Design review of a minibinder against a MarR family regulator

The target is a DNA-binding transcriptional regulator of the MarR family, from Actinomycetes. The sequence used here may represent a single domain of the protein.

Target sequence: MTSSHRRGPRTADVSSAVESAAEVLTALWDRTQQTSRTRVSPSQMQALAIVERHGQINLNGLAAELDAIPSSASRLCDRLQAAGLLTRAASVHNRREVMLALTRDGRALLAEIGRNRHQALARILADMSPDGREALLTGLSEFNDAVRSAGADEPWEQHA

Starting binder, 63 residues: SRRVRRQAARVIRFFRRNGQTEEAEALISLVENGISAEDMQKILDLYIIGEGEKLAELVRRLA

The site was a largely helical surface with both acidic and basic patches. In the starting model, the binder's first helix reached the target's Q46, L66 and loop residue D67, with a further contact at T26 and D30. The binder's third helix lay against the target's S43, I69, S72, R75, L76 and R79.

All structures and binding effects described here were computed, and none was measured. A script chose the swaps and applied them to the template, meaning the best binder so far, against which each new design was compared.

Design 1. Y47R, in the binder's third helix, made the modelled interaction weaker. The tyrosine had only brushed the target's P42 and S43, yet with arginine the binder could not be placed reliably. An aromatic ring may suit the surface beside a proline better than a flexible, charged chain, but such faint contacts left the cause uncertain. The template kept Y47.

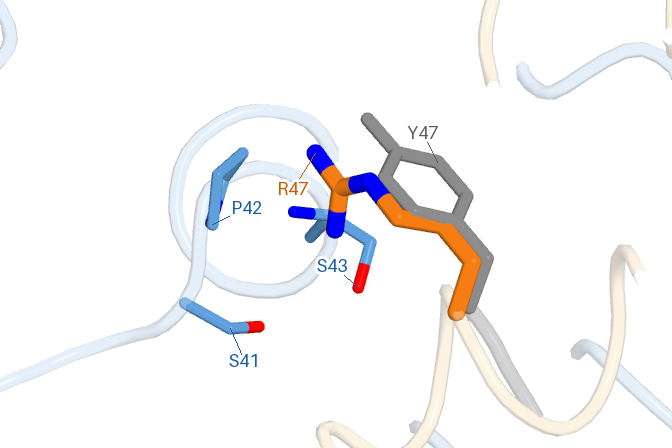
Y47R near the target's S41, P42 and S43, with the variant laid onto the earlier pose; in the close-ups the old side chain is gray, the new one orange and target residues blue. The close-ups each come from a single predicted structure, whose polar contacts are dashed; the text follows the consensus of the predictions, so the two can differ.

Design 2. I49D, also in the third helix, was computed to be unfavorable. The isoleucine had rested against the target's R75 while its backbone hydrogen-bonded to R79. Aspartate might seem a natural partner for these arginines, but it gave no dependable model of the complex. The position probably needed nonpolar surface against the hydrocarbon part of R75, and I49 stayed.

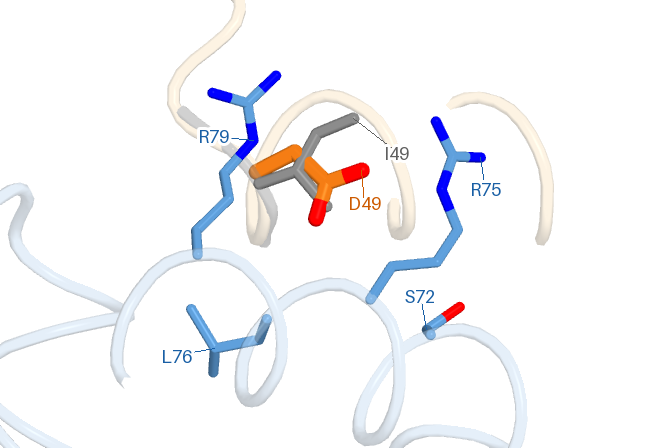
I49D beside the target's S72, R75, L76 and R79, with the variant superimposed on the earlier pose.

Design 3. R3K+R5N, both in the first helix, left the modelled interaction essentially unchanged. The binder's R3 had grazed the target's D67, and lysine settled against that residue while preserving the positive charge. Neither arginine nor asparagine at position 5 engaged the target consistently. The pair was not adopted.

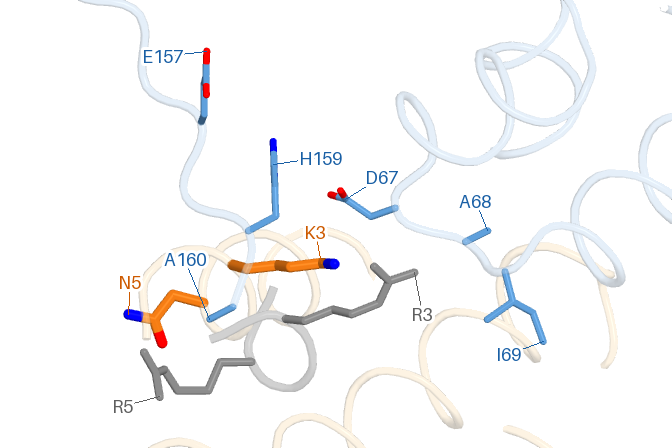
R3K+R5N with the target's D67, A68, I69, E157, H159 and A160.

Design 4. R5F was computed to be neutral. Like the arginine it replaced, phenylalanine found no lasting partner on the target. This first-helix position had now accepted charged, polar and aromatic side chains, as might be expected outside the interface. The template stayed as it was.

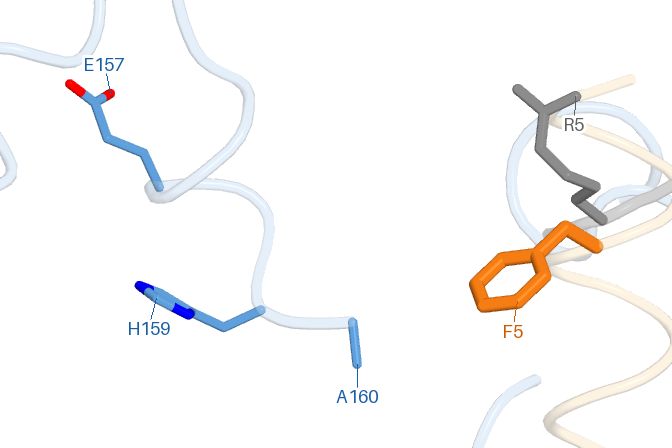
R5F shown with the target's E157, H159 and A160.

Design 5. With R3M, the modelled interaction got weaker. The arginine had made only light contact with the target's D67, but with methionine the binder's placement became uncertain. Methionine is long and flexible but uncharged, so the earlier tolerance of lysine suggested that positive charge near D67 was what mattered. R3 was retained.

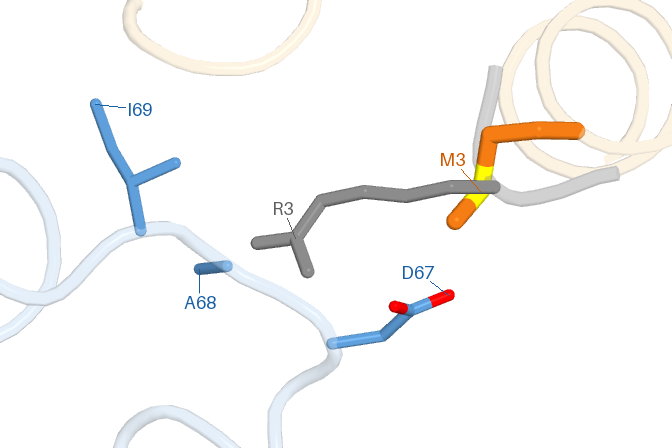
R3M near the target's D67, A68 and I69.

Design 6. I49V made no appreciable difference to the modelled interaction. Valine kept the contact with the target's R75 and the backbone hydrogen bond to R79, and also lay against S72. Elsewhere, the binder's E51 gained a salt bridge to the target's R75, while the binder's R6 lost its bridge to D67. A smaller branched, nonpolar residue apparently served as well as isoleucine, which remained in the template.

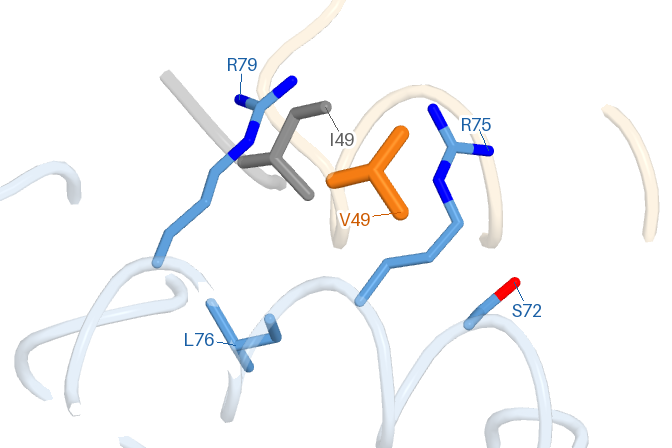
I49V beside the target's S72, R75, L76 and R79.

Design 7. L44N, in the third helix, made the modelled interaction stronger. Leucine had skimmed the target's D67 and A68, whereas asparagine hydrogen-bonded to the backbone of D67, and the binder shifted its position on the target. A loop can leave backbone groups free for a short amide to pair with, which leucine's side chain cannot do. That probably explained the gain, though the repositioning may have contributed. This design became the template.

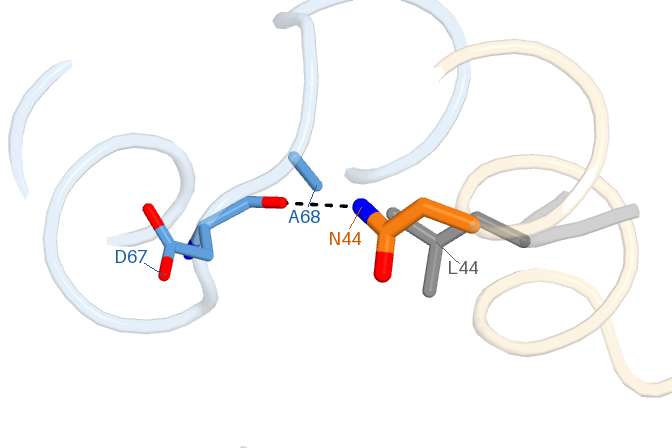
L44N next to the target's D67 and A68.

Design 8. Q41R, also in the third helix, left the modelled interaction about where it had been. In the current template the glutamine only just reached the target's I69, and arginine did no more. That nonpolar neighbor offered the added charge nothing to pair with. Q41 was kept.

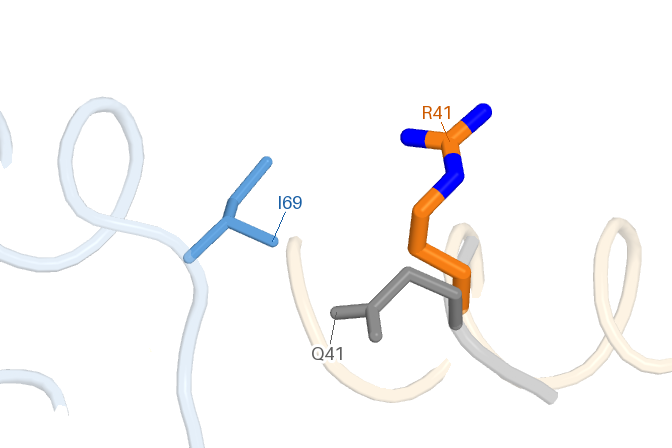
Q41R near the target's I69.

Design 9. E51D, in the loop after the third helix, was computed to be neutral. Glutamate had formed a salt bridge with the target's R79, and the shorter aspartate made no persistent contact. The bridge therefore seemed to contribute little, as is common for ion pairs exposed to water. The template kept E51.

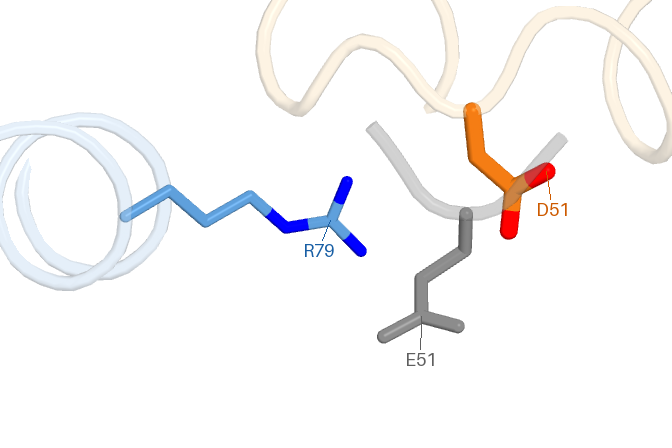
E51D shown with the target's R79.

Design 10. R3F+E32Q was computed to be unfavorable. By this stage the binder's R3 formed a salt bridge with the target's D67, which phenylalanine merely grazed. The binder moved, and its Q7 also lost its close contact with D67. Position 32, in the second helix, had no regular target partner before or after. The swaps were not separated, but losing the charge at position 3 was the likelier cause, in line with R3M. Both were discarded.

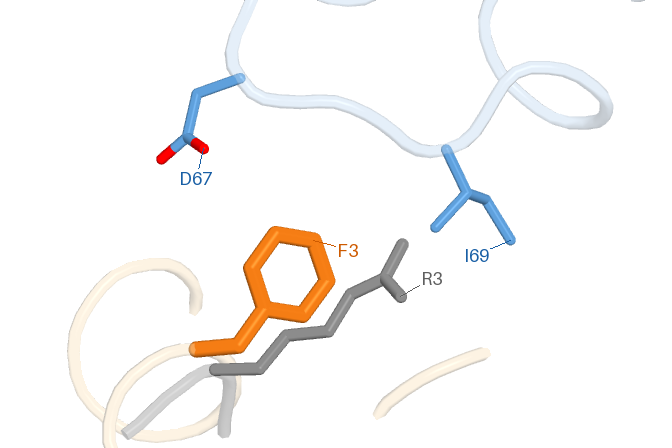
R3F near the target's D67 and I69, with the old binder laid onto the new pose.

Design 11. With I12A+R17M, both in the first helix, the modelled interaction got stronger. Position 12 made no sustained target contact as either residue. The binder's R17 had lain against the target's T26 and D30 and formed a salt bridge with D30. Methionine kept only the contact with D30, while the binder's R13 came to rest on T26. These contacts did not explain the gain, and neither swap could be credited alone. Both entered the template.

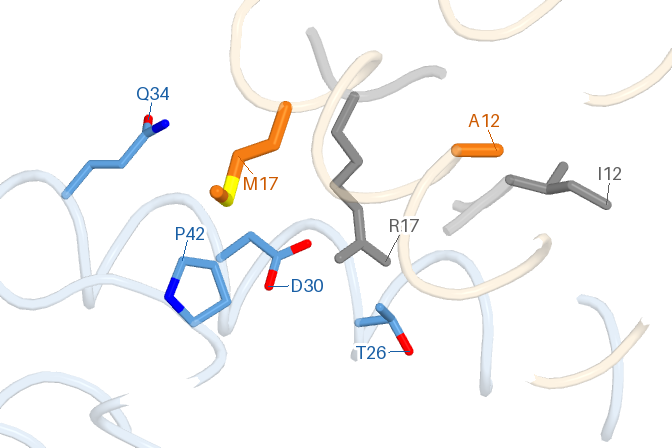
I12A+R17M with the target's T26, D30, Q34 and P42.

Design 12. G50E, in the loop just past the third helix, was computed to be favorable. Glycine had scarcely reached the target's S43 and R79. Glutamate fitted against the target's S41, Q44 and R79, hydrogen-bonding to the first two and forming a salt bridge with the arginine. Its length and charge appeared well matched to this cluster of hydrogen-bond donors. In the binder's first helix, R3 gained a hydrogen bond to the target's D67 backbone, and R10 gained contact with Q46 and a salt bridge to D67. In exchange, the binder lost a hydrogen bond from Q7 to D67, the backbone bond from Y47 to S43, and the bridge from E51 to R79. The swap was carried forward.

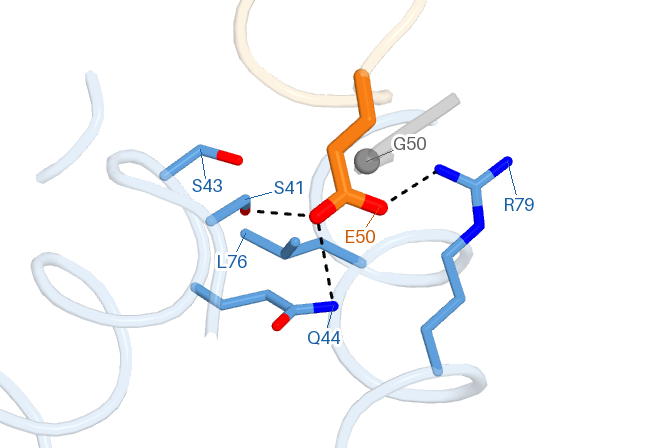
G50E among the target's S41, S43, Q44, L76 and R79.

Design 13. E50S made the modelled interaction weaker. Serine held on to the target's S41 by a hydrogen bond but no longer engaged Q44 or R79. The binder's Y47 and E51 recovered the bonds they had just lost, while R3 and R10 gave up their recent gains. This supported the inference that position 50 needed reach and negative charge, which neither glycine nor serine supplied. E50 stayed.

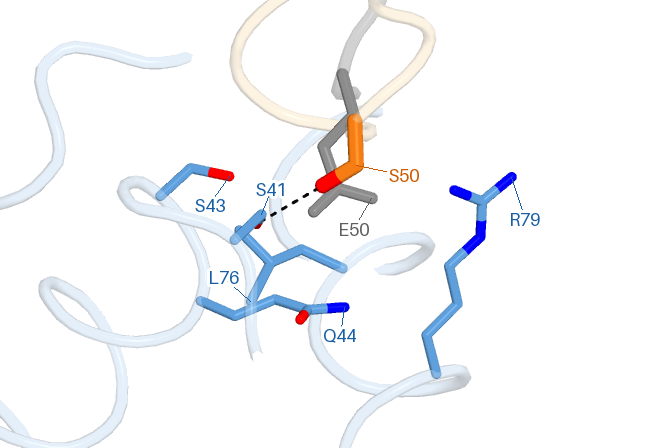
E50S among the target's S41, S43, Q44, L76 and R79.

Design 14. R13K, in the first helix, had no clear effect on the modelled interaction. In this template the arginine no longer held a consistent target contact, and lysine came only marginally against the target's T26. Exchanging one long, basic residue for another at the rim seemed to matter little, and R13 was kept.

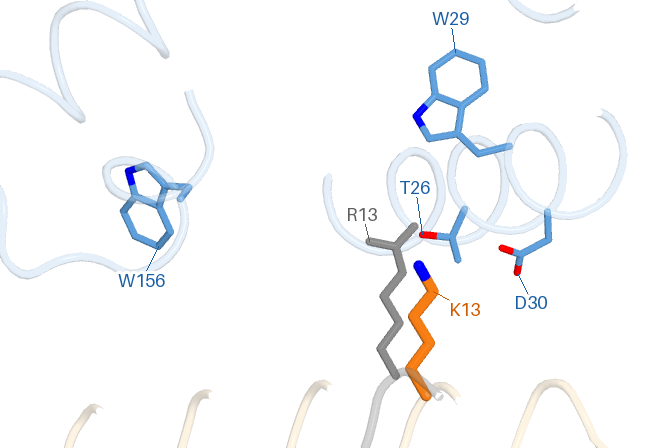
R13K with the target's T26, W29, D30 and W156.

Design 15. R13F+Y47S made the modelled interaction much weaker. The binder's R13 had no regular partner, but Y47 now lay across the target's P42, S43 and Q46, hydrogen-bonding to Q46 and the backbone of S43. The double swap yielded no reliable binding geometry. Serine is too small to cover that surface, so losing the ring was a plausible cause, consistent with Y47R. A cost from R13F could not be excluded, and neither swap was kept.

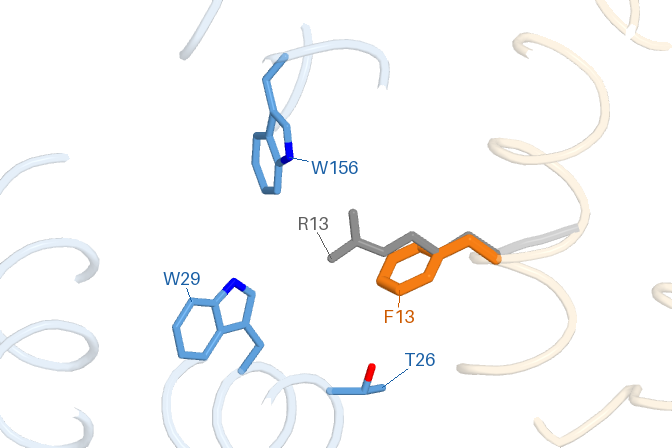
R13F near the target's T26, W29 and W156, with the variant overlaid on the earlier pose.

Design 16. F14L+I48F was computed to be strongly unfavorable. In the first helix, leucine preserved the contact F14 had made with the target's P42. In the third, I48 had nestled among the target's L66, A68, S72 and L76, with its backbone hydrogen-bonded to S43. Phenylalanine touched S43, L66 and A68 but lost S72, L76 and the backbone bond. The binder's R10 also let go of the target's Q46, and R3 lost its bond to the D67 backbone, although Q7 regained a hydrogen bond to D67. The ring may have been too bulky for this hollow, but the swaps were not tested separately. The template was unchanged.

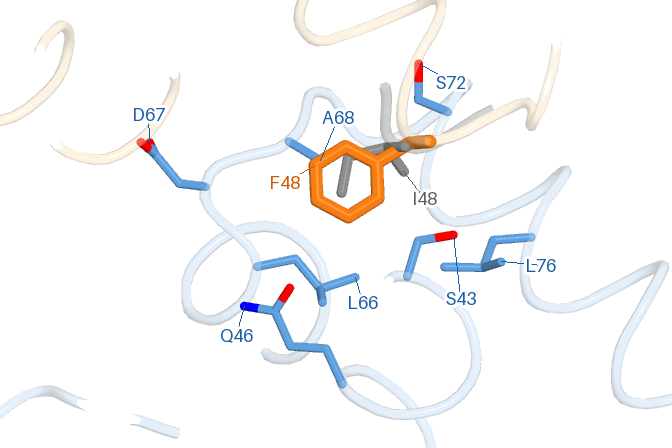
I48F with the target's S43, Q46, L66, D67, A68, S72 and L76.

Design 17. With I49W, the modelled interaction got far weaker. Tryptophan kept isoleucine's contacts with the target's S72, R75 and R79, and even added a hydrogen bond to S72. Nearby, however, the binder's D45 lost its close fit with the target's I69 and S72, and I48 drew away from A68. The large ring probably kept the third helix from seating properly. Together with the aspartate and valine results, this pointed to a need for a compact, nonpolar residue. I49 was retained.

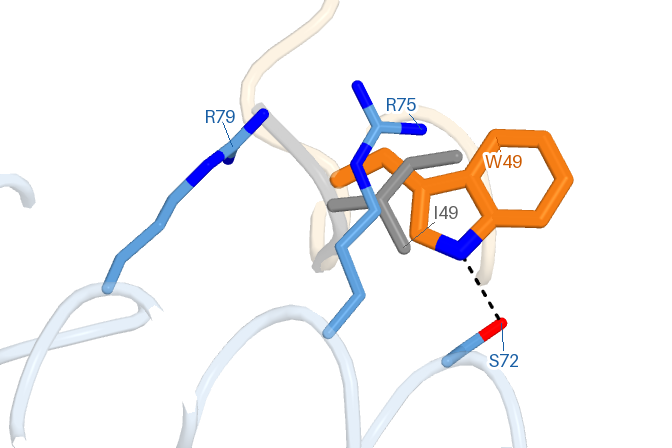
I49W beside the target's S72, R75 and R79.

Design 18. R2S, at the start of the first helix, was computed to be neutral. Arginine had made glancing contact with the target's Q158, and serine had no stable partner. That peripheral contact appeared dispensable, and the swap was not adopted.

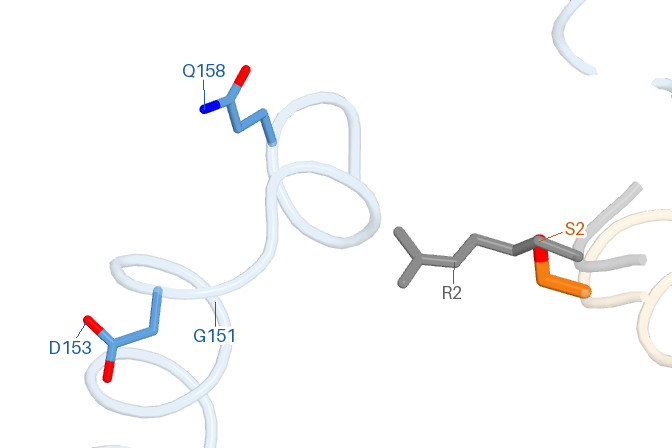
R2S with the target's G151, D153 and Q158.

The best binder overall was design 12, carrying I12A+R17M+L44N+G50E. Its modelled interaction was far stronger than that of the starting binder, and its interface was predicted with confidence.

Final sequence: SRRVRRQAARVARFFRMNGQTEEAEALISLVENGISAEDMQKINDLYIIEEGEKLAELVRRLA

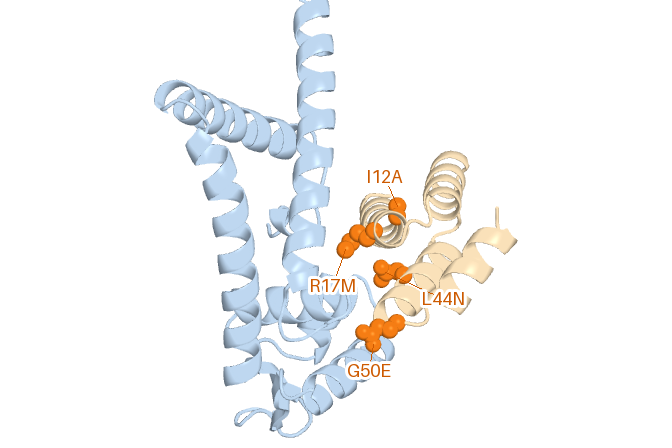
The whole final complex, with the target in pale blue, the binder in pale orange and the side chains that differ from the start as orange spheres.

The predictions favored a binder that gripped the target's loop around D67 from two helices. From the first, the binder's R3, R6 and R10 formed salt bridges with D67 and Q7 bonded to its backbone, with lysine appearing an acceptable substitute at position 3. From the third, a short amide at position 44 paired with the target's L66 and D67 backbone, while the binder's Q41 and D45 lay against I69 and D45 bonded to S72.

Beside this polar network, the models favored compact, branched side chains at binder positions 48 and 49, facing the target's L66, A68, S72, R75 and L76. They also favored tyrosine at position 47 over the target's P42, S43 and Q46, and glutamate at position 50 reaching S41, Q44 and R79. The binder's F14 and M17 both rested on the target's P42 in the final model, though their individual worth was not established. Positions 2, 5, 13, 41 and 51 each tolerated at least one swap.

The predictions argued against removing the positive charge at position 3, replacing the tyrosine at 47, putting aspartate or tryptophan at 49, or using glycine or serine at 50. Less certainly, they also disfavored an aromatic ring at 48.